Biochemist: A tyrosine stands out among the leucines, alanines and glutamates on one helical face of our target, an archaeal bacteriohemerythrin.

The target sequence is: MSVRIVEIDEQHKGWLELVNYLYHSMRDGRSQEALALALKEMVDYSNNHFATEERLMKKYHYPHLELHRNEHESFRAKVRGYVENYNKENMVLAMDVVQFMSTWILNHIRTVDKGYSNYLIDKGIIRR

The starting minibinder, 63 residues long, is: MTLEEAIAAFRRAARSGDPAAARVALLIIRRAARGNITPETYRYFEDGRRRFGFPPRDFLPEQ

Predicted starting complex, target first:
Amino acid sequence: MSVRIVEIDEQHKGWLELVNYLYHSMRDGRSQEALALALKEMVDYSNNHFATEERLMKKYHYPHLELHRNEHESFRAKVRGYVENYNKENMVLAMDVVQFMSTWILNHIRTVDKGYSNYLIDKGIIRR
Amino acid sequence: MTLEEAIAAFRRAARSGDPAAARVALLIIRRAARGNITPETYRYFEDGRRRFGFPPRDFLPEQ
Repeated sequence: MSVRIVEIDEQHKGWLELVNYLYHSMRDGRSQEALALALKEMVDYSNNHFATEERLMKKYHYPHLELHRNEHESFRAKVRGYVENYNKENMVLAMDVVQFMSTWILNHIRTVDKGYSNYLIDKGIIRR
Repeated sequence: MTLEEAIAAFRRAARSGDPAAARVALLIIRRAARGNITPETYRYFEDGRRRFGFPPRDFLPEQ
């Protein structure tokens, strides 16, 4: 799925690859260590990705930047909750996390495509 | 996660015989290298192949 912004599209692809890999690793129910590693990397990856999006949206004066910042903070809070529960509960295989991340990123890509990419097209910054 | 942290995670997974954790660690090593794959990095991918049978193309640049 593409939003026609190369840097953002590459980061979305990297995110989907990691989520897909986590899903396959967890479906067999084999490794809490793999889950912990993937969660830690997802936190780092998402923070970098959100910083990229917010930087570009600010650069091009996207009027809904604050809405995106709020969505990014809501994601951080949810992921923090999953990490805290995993640490406290020990040994819980968290397919809920995989489902949440898969759903969130797909909806997020659609939101960027319908909002930010169309805004840049309307301003003549990128092509249809 | 830093490259050093990912390498440590791979070594732990290899020592414990955890293929899923080892594979995740190798993917993180690839990302942390940011396309700047050194001979040391290639050795970890080869360790994954030898220890767990991971196809090297999963971690190497597409050609």

How do we judge a substitution?

Structural biologist: Each mutant is built on the best design so far, the incumbent, and compared with it. Every structure and binding effect here is computed rather than measured.

Biochemist: What does Ala21Arg do in the binder's second helix?

Structural biologist: It brings a large predicted loss. Binder Ala21 rests against target Glu33 and Ala34, whereas the mutant has no reliable docking arrangement. Arginine is probably too bulky for this spot.

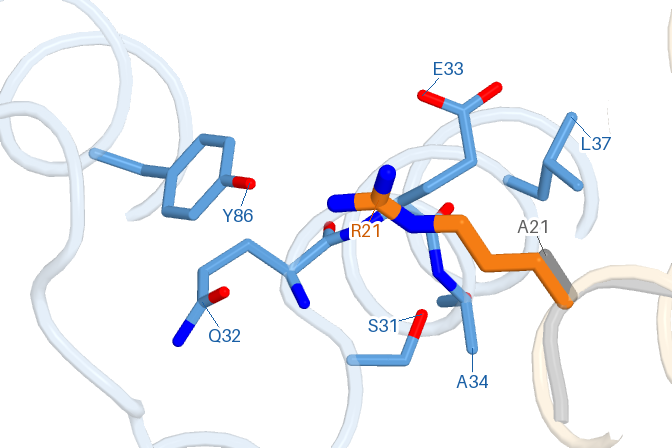
Ala21Arg overlaid on the earlier pose near target Glu33 and Ala34, with the old side chain gray, the new one orange and target residues blue. In every panel, a dashed line is a polar contact in that particular model; a bond that most other predictions lack is treated as absent in the text.

Biochemist: And Ile28Met, further along that helix?

Structural biologist: Predicted binding is much weaker. Isoleucine lies against target Glu41, but with methionine the binder cannot be placed with confidence. A compact, branched side chain may fit better than a flexible one.

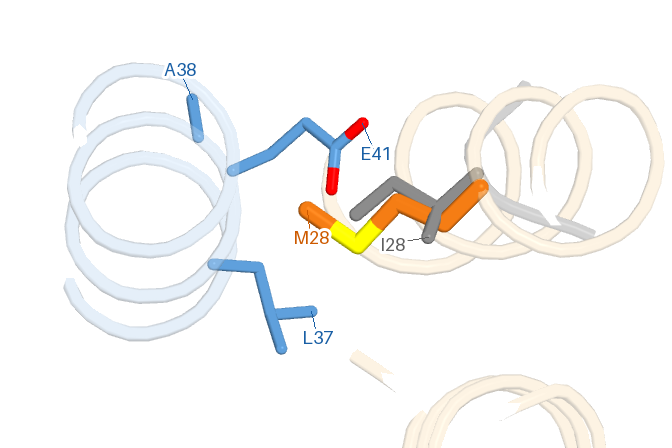
Ile28Met beside target Leu37, Ala38 and Glu41.

Biochemist: What about Arg12Asn in the first helix?

Structural biologist: It is predicted to be tolerated, with little change. Arginine's salt bridge to target Glu33 disappears and asparagine finds no lasting partner, so that bridge looks dispensable. The incumbent stays.

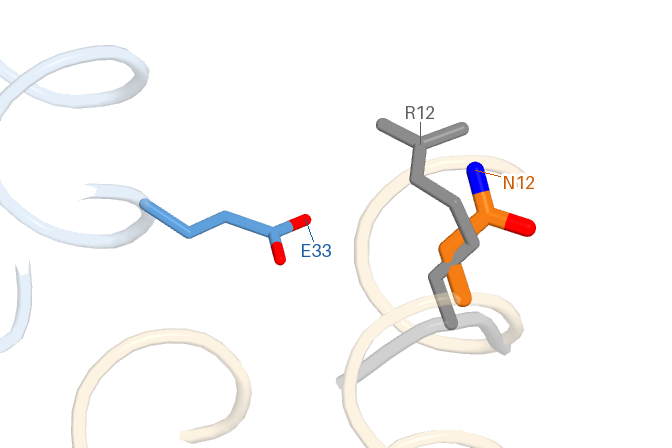
Arg12Asn with target Glu33.

Biochemist: How does Met1Asn fare, in the N-terminal loop?

Structural biologist: It is far inferior by the score. Methionine leans on target Lys40, and its backbone hydrogen-bonds to Glu41 and Asp44; asparagine keeps none of this. Binder Val24 also loses target Ala34, and binder Arg31 its hydrogen bond to Gly14. New contacts from binder Arg31 and Asp58 to target Glu41 and Tyr21, respectively, apparently cannot compensate.

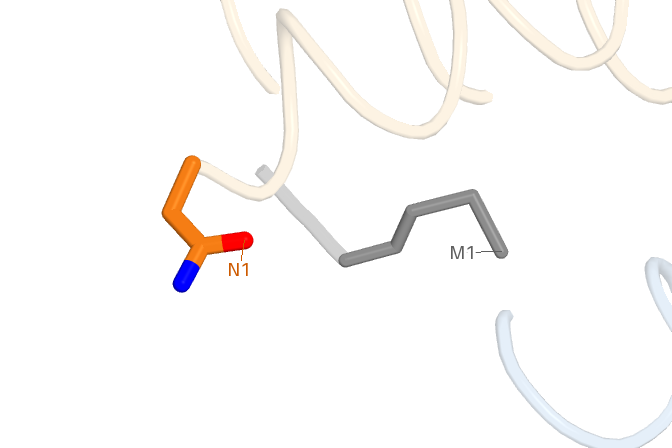
Met1Asn, with the old binder overlaid on the new pose.

Biochemist: Back in the second helix, what comes of Val24Met?

Structural biologist: Predicted binding is essentially unchanged, so valine stays. It touches target Ala34, Leu37 and Ala38, while methionine trades Ala34 for Tyr21, seemingly an even exchange of nonpolar surface.

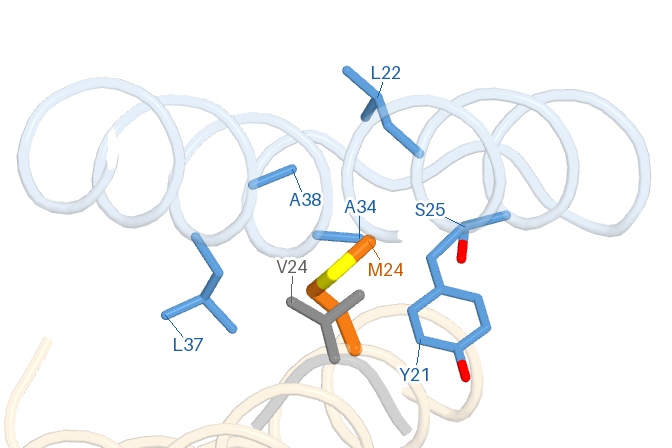
Val24Met among target Tyr21, Ala34, Leu37 and Ala38.

Biochemist: And next door, Arg23Met?

Structural biologist: That is a predicted loss. Arginine has no stable target contact, and methionine reaches target Tyr21, but binder Arg31 loses its hydrogen bond to target Gly14. That cost may outweigh the added packing.

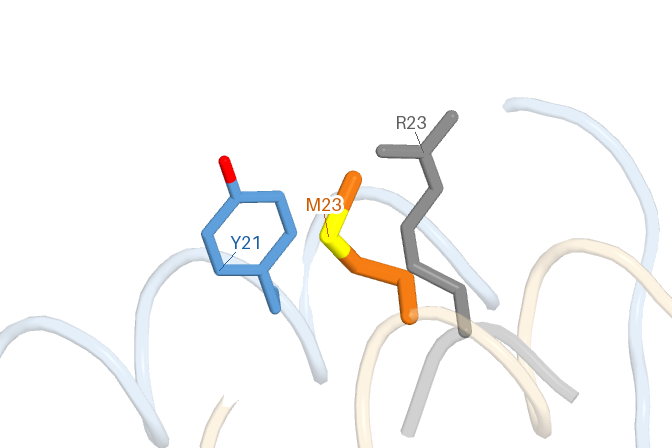
Arg23Met beside target Tyr21.

Biochemist: What happens with Arg31Glu, later in that helix?

Structural biologist: It is predicted to be severely damaging. Arginine hydrogen-bonds to the backbone of target Gly14 and lies against Leu18; the mutant yields no dependable complex. Glutamate cannot donate that bond, and nearby target Glu17 and Glu41 probably repel it.

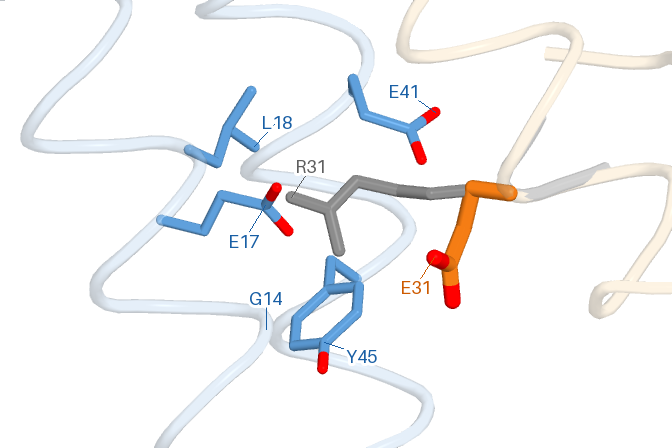
Arg31Glu overlaid on the earlier pose, near target Gly14, Glu17, Leu18 and Glu41.

Biochemist: How about Asp18Asn, in the loop between those helices?

Structural biologist: The predicted loss is large. Both residues hydrogen-bond to target Ser31, so the contacts do not explain it.

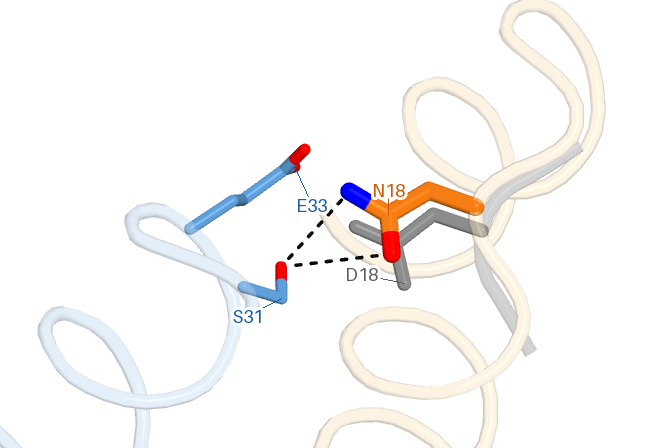
Asp18Asn near target Ser31 and Glu33.

Biochemist: What does Met1Lys do at the terminus?

Structural biologist: It makes predicted binding far weaker. Methionine's contacts with target Lys40, Glu41 and Asp44 vanish, as does the bond from binder Arg31 to target Gly14. Neither lysine nor asparagine settles on the target, suggesting that a nonpolar side chain holds this backbone in place.

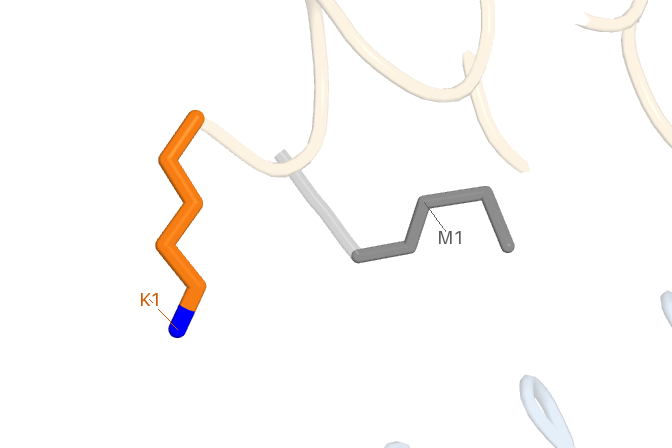
Met1Lys, with the old binder superimposed on the new pose.

Biochemist: And Leu27Phe, in the second helix?

Structural biologist: That is a predicted gain, and this mutant becomes the incumbent. Leucine touches only target Tyr21, whereas phenylalanine also reaches Glu17 and Leu18. Its broad ring plausibly covers more of that helix.

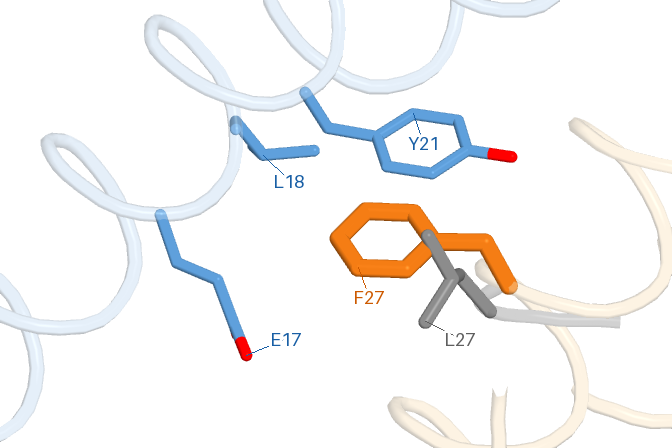
Leu27Phe with target Glu17, Leu18 and Tyr21.

Biochemist: With Phe27 carried forward, what does Ala20Ser do, early in the same helix?

Structural biologist: It is about level by the score and is not kept. Alanine only grazes target Gly29, Ser31 and Ala34, and serine brushes the latter two. Either small residue seems acceptable at this edge.

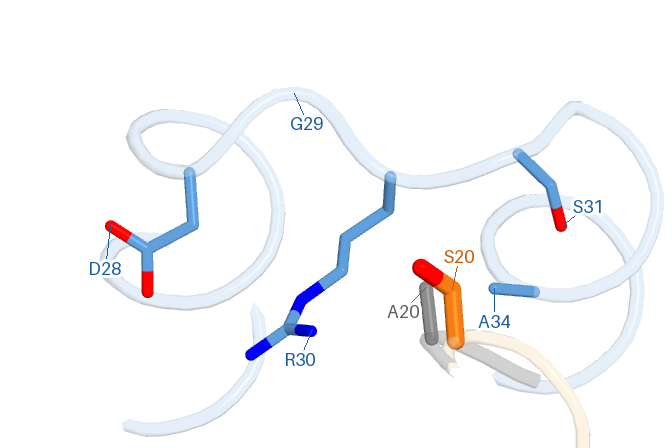
Ala20Ser near target Gly29, Ser31 and Ala34.

Biochemist: What about Ala9Phe, in the first helix?

Structural biologist: Predicted binding is much weaker. Alanine sits against target Leu37; phenylalanine keeps that contact and adds Lys40. The contacts alone do not explain the loss, though the ring may crowd the interface.

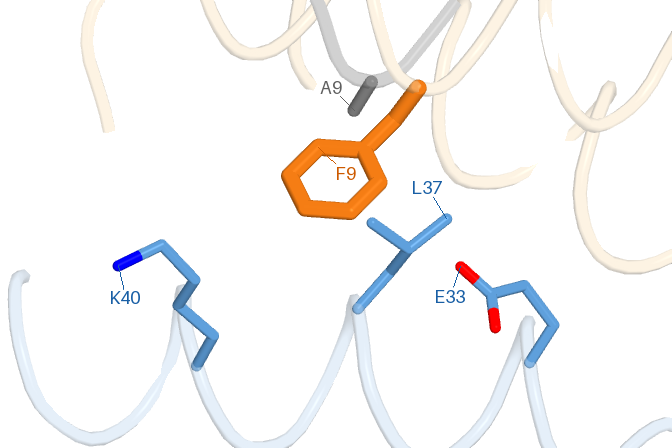
Ala9Phe beside target Leu37 and Lys40.

Biochemist: How does Phe27Asn compare with the incumbent?

Structural biologist: By the score, it is far inferior. Asparagine retains target Tyr21 but gives up Glu17 and Leu18, and the binder shifts position. A small polar amide presumably cannot replace the ring's surface.

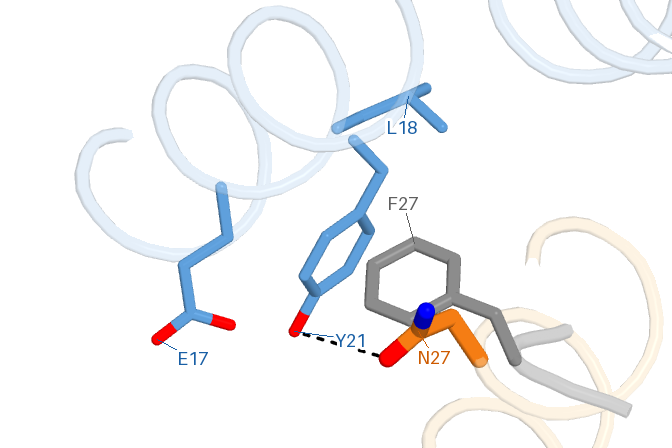
Phe27Asn with target Glu17, Leu18 and Tyr21.

Biochemist: And Ala9Val?

Structural biologist: A large predicted loss follows. Valine still meets target Leu37, but binder Met1 loses its contacts with target Glu41 and Asp44. Binder Arg23 gains target Ser25, while binder Asp18 approaches the similarly charged target Glu33. Taken with phenylalanine, this suggests that extra bulk at position 9 disturbs how the binder sits.

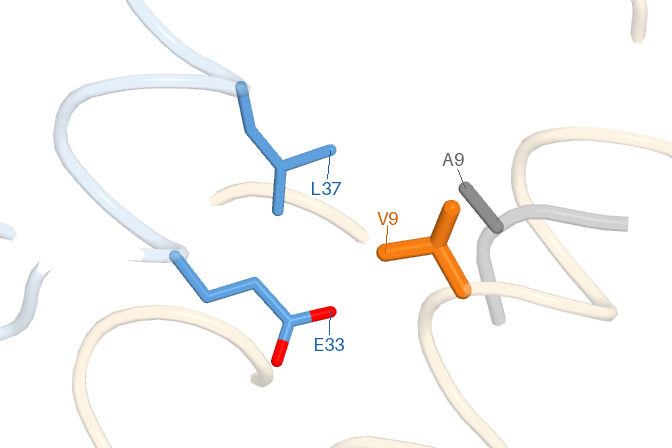
Ala9Val near target Glu33 and Leu37.

Biochemist: What is the effect of Val24Gln?

Structural biologist: It is predicted to be highly damaging. In this incumbent, valine contacts target Ala34 and Leu37; with glutamine, the binder's placement is uncertain. Since similarly sized methionine is tolerated, burying a polar amide is the likelier problem.

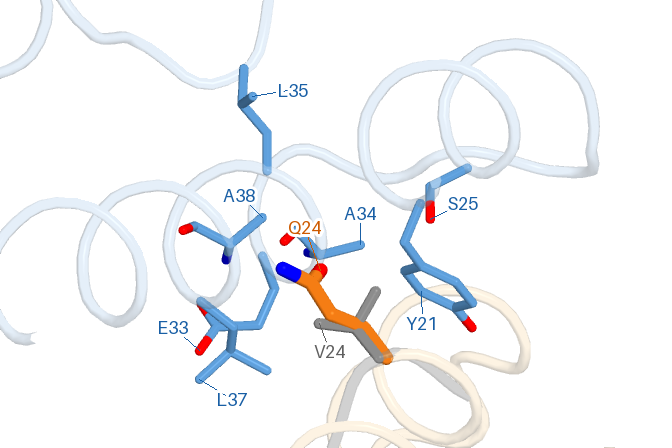
Val24Gln overlaid on the earlier pose, among target Tyr21, Ala34, Leu37 and Ala38.

Biochemist: What about Ala21Gly?

Structural biologist: Predicted binding is far weaker. Alanine's packing against target Glu33 and Ala34 gives way to glancing contact with Ser31, Ala34 and Leu37. Binder Met1 stops packing against target Glu41, although binder Arg23 gains a salt bridge to target Asp28. Removing the methyl group probably leaves a gap and may loosen the helix.

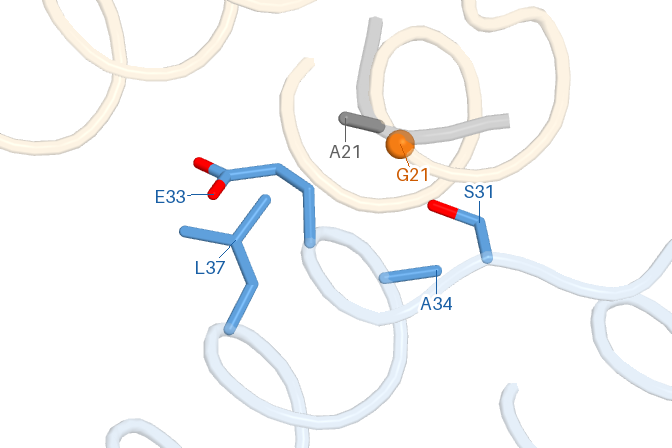
Ala21Gly near target Ser31, Glu33, Ala34 and Leu37.

Biochemist: And Val24Leu?

Structural biologist: It is superior by the score and becomes the incumbent. Leucine keeps target Ala34 and Leu37 and adds Tyr21, Leu22 and Ala38. Binder Glu5 gains a salt bridge to target Lys40, while binder Met1 loses its backbone bond to Asp44. Leucine seems to fill this hydrophobic patch better than methionine, reaching the tyrosine without surrendering Ala34.

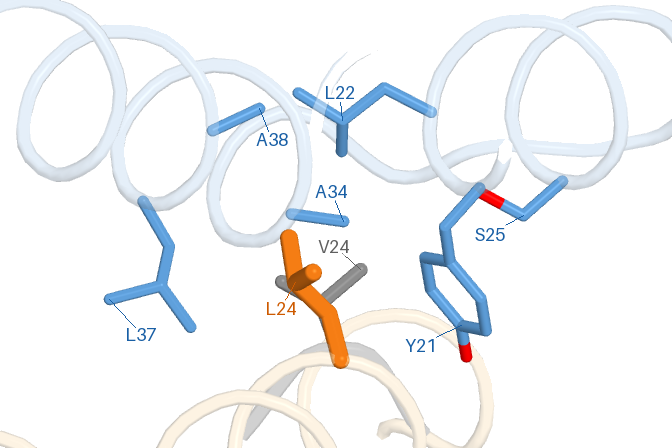
Val24Leu among target Tyr21, Leu22, Ala34, Leu37 and Ala38.

Biochemist: Which design is best overall?

Structural biologist: Leu27Phe + Val24Leu. Its predicted binding is much stronger than the starting design's, and its interface is modelled with confidence.

Its sequence is: MTLEEAIAAFRRAARSGDPAAARLALFIIRRAARGNITPETYRYFEDGRRRFGFPPRDFLPEQ

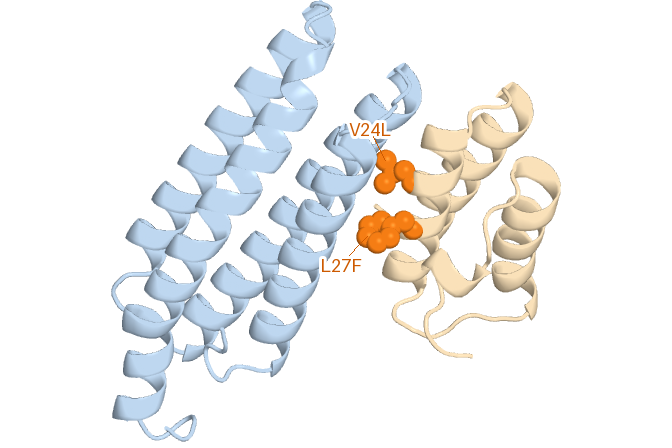
The final complex, with the target pale blue, the binder pale orange, and binder Leu24 and Phe27 as orange spheres.

Biochemist: So what does this target want from a binder?

Structural biologist: The predictions favor a second helix with a hydrophobic face: Leu24 spanning target Tyr21, Leu22, Ala34, Leu37 and Ala38; Phe27 covering target Glu17, Leu18 and Tyr21; and branched Ile28 against target Leu37 and Glu41. Around these, they favor keeping binder Met1 near target Lys40 and Glu41, binder Asp18 at Ser31, and positively charged binder Arg31, which in the final model bonds to target Gly14 and forms salt bridges with Glu17 and Glu41.

Binder positions 9 and 21 do best as alanine, while 12 and 20 show some latitude. The predictions disfavor extra bulk at 9 or 21, glycine at 21, polar replacements at 1, 24 or 27, methionine at 23 or 28, asparagine at 18, and a negative charge at 31.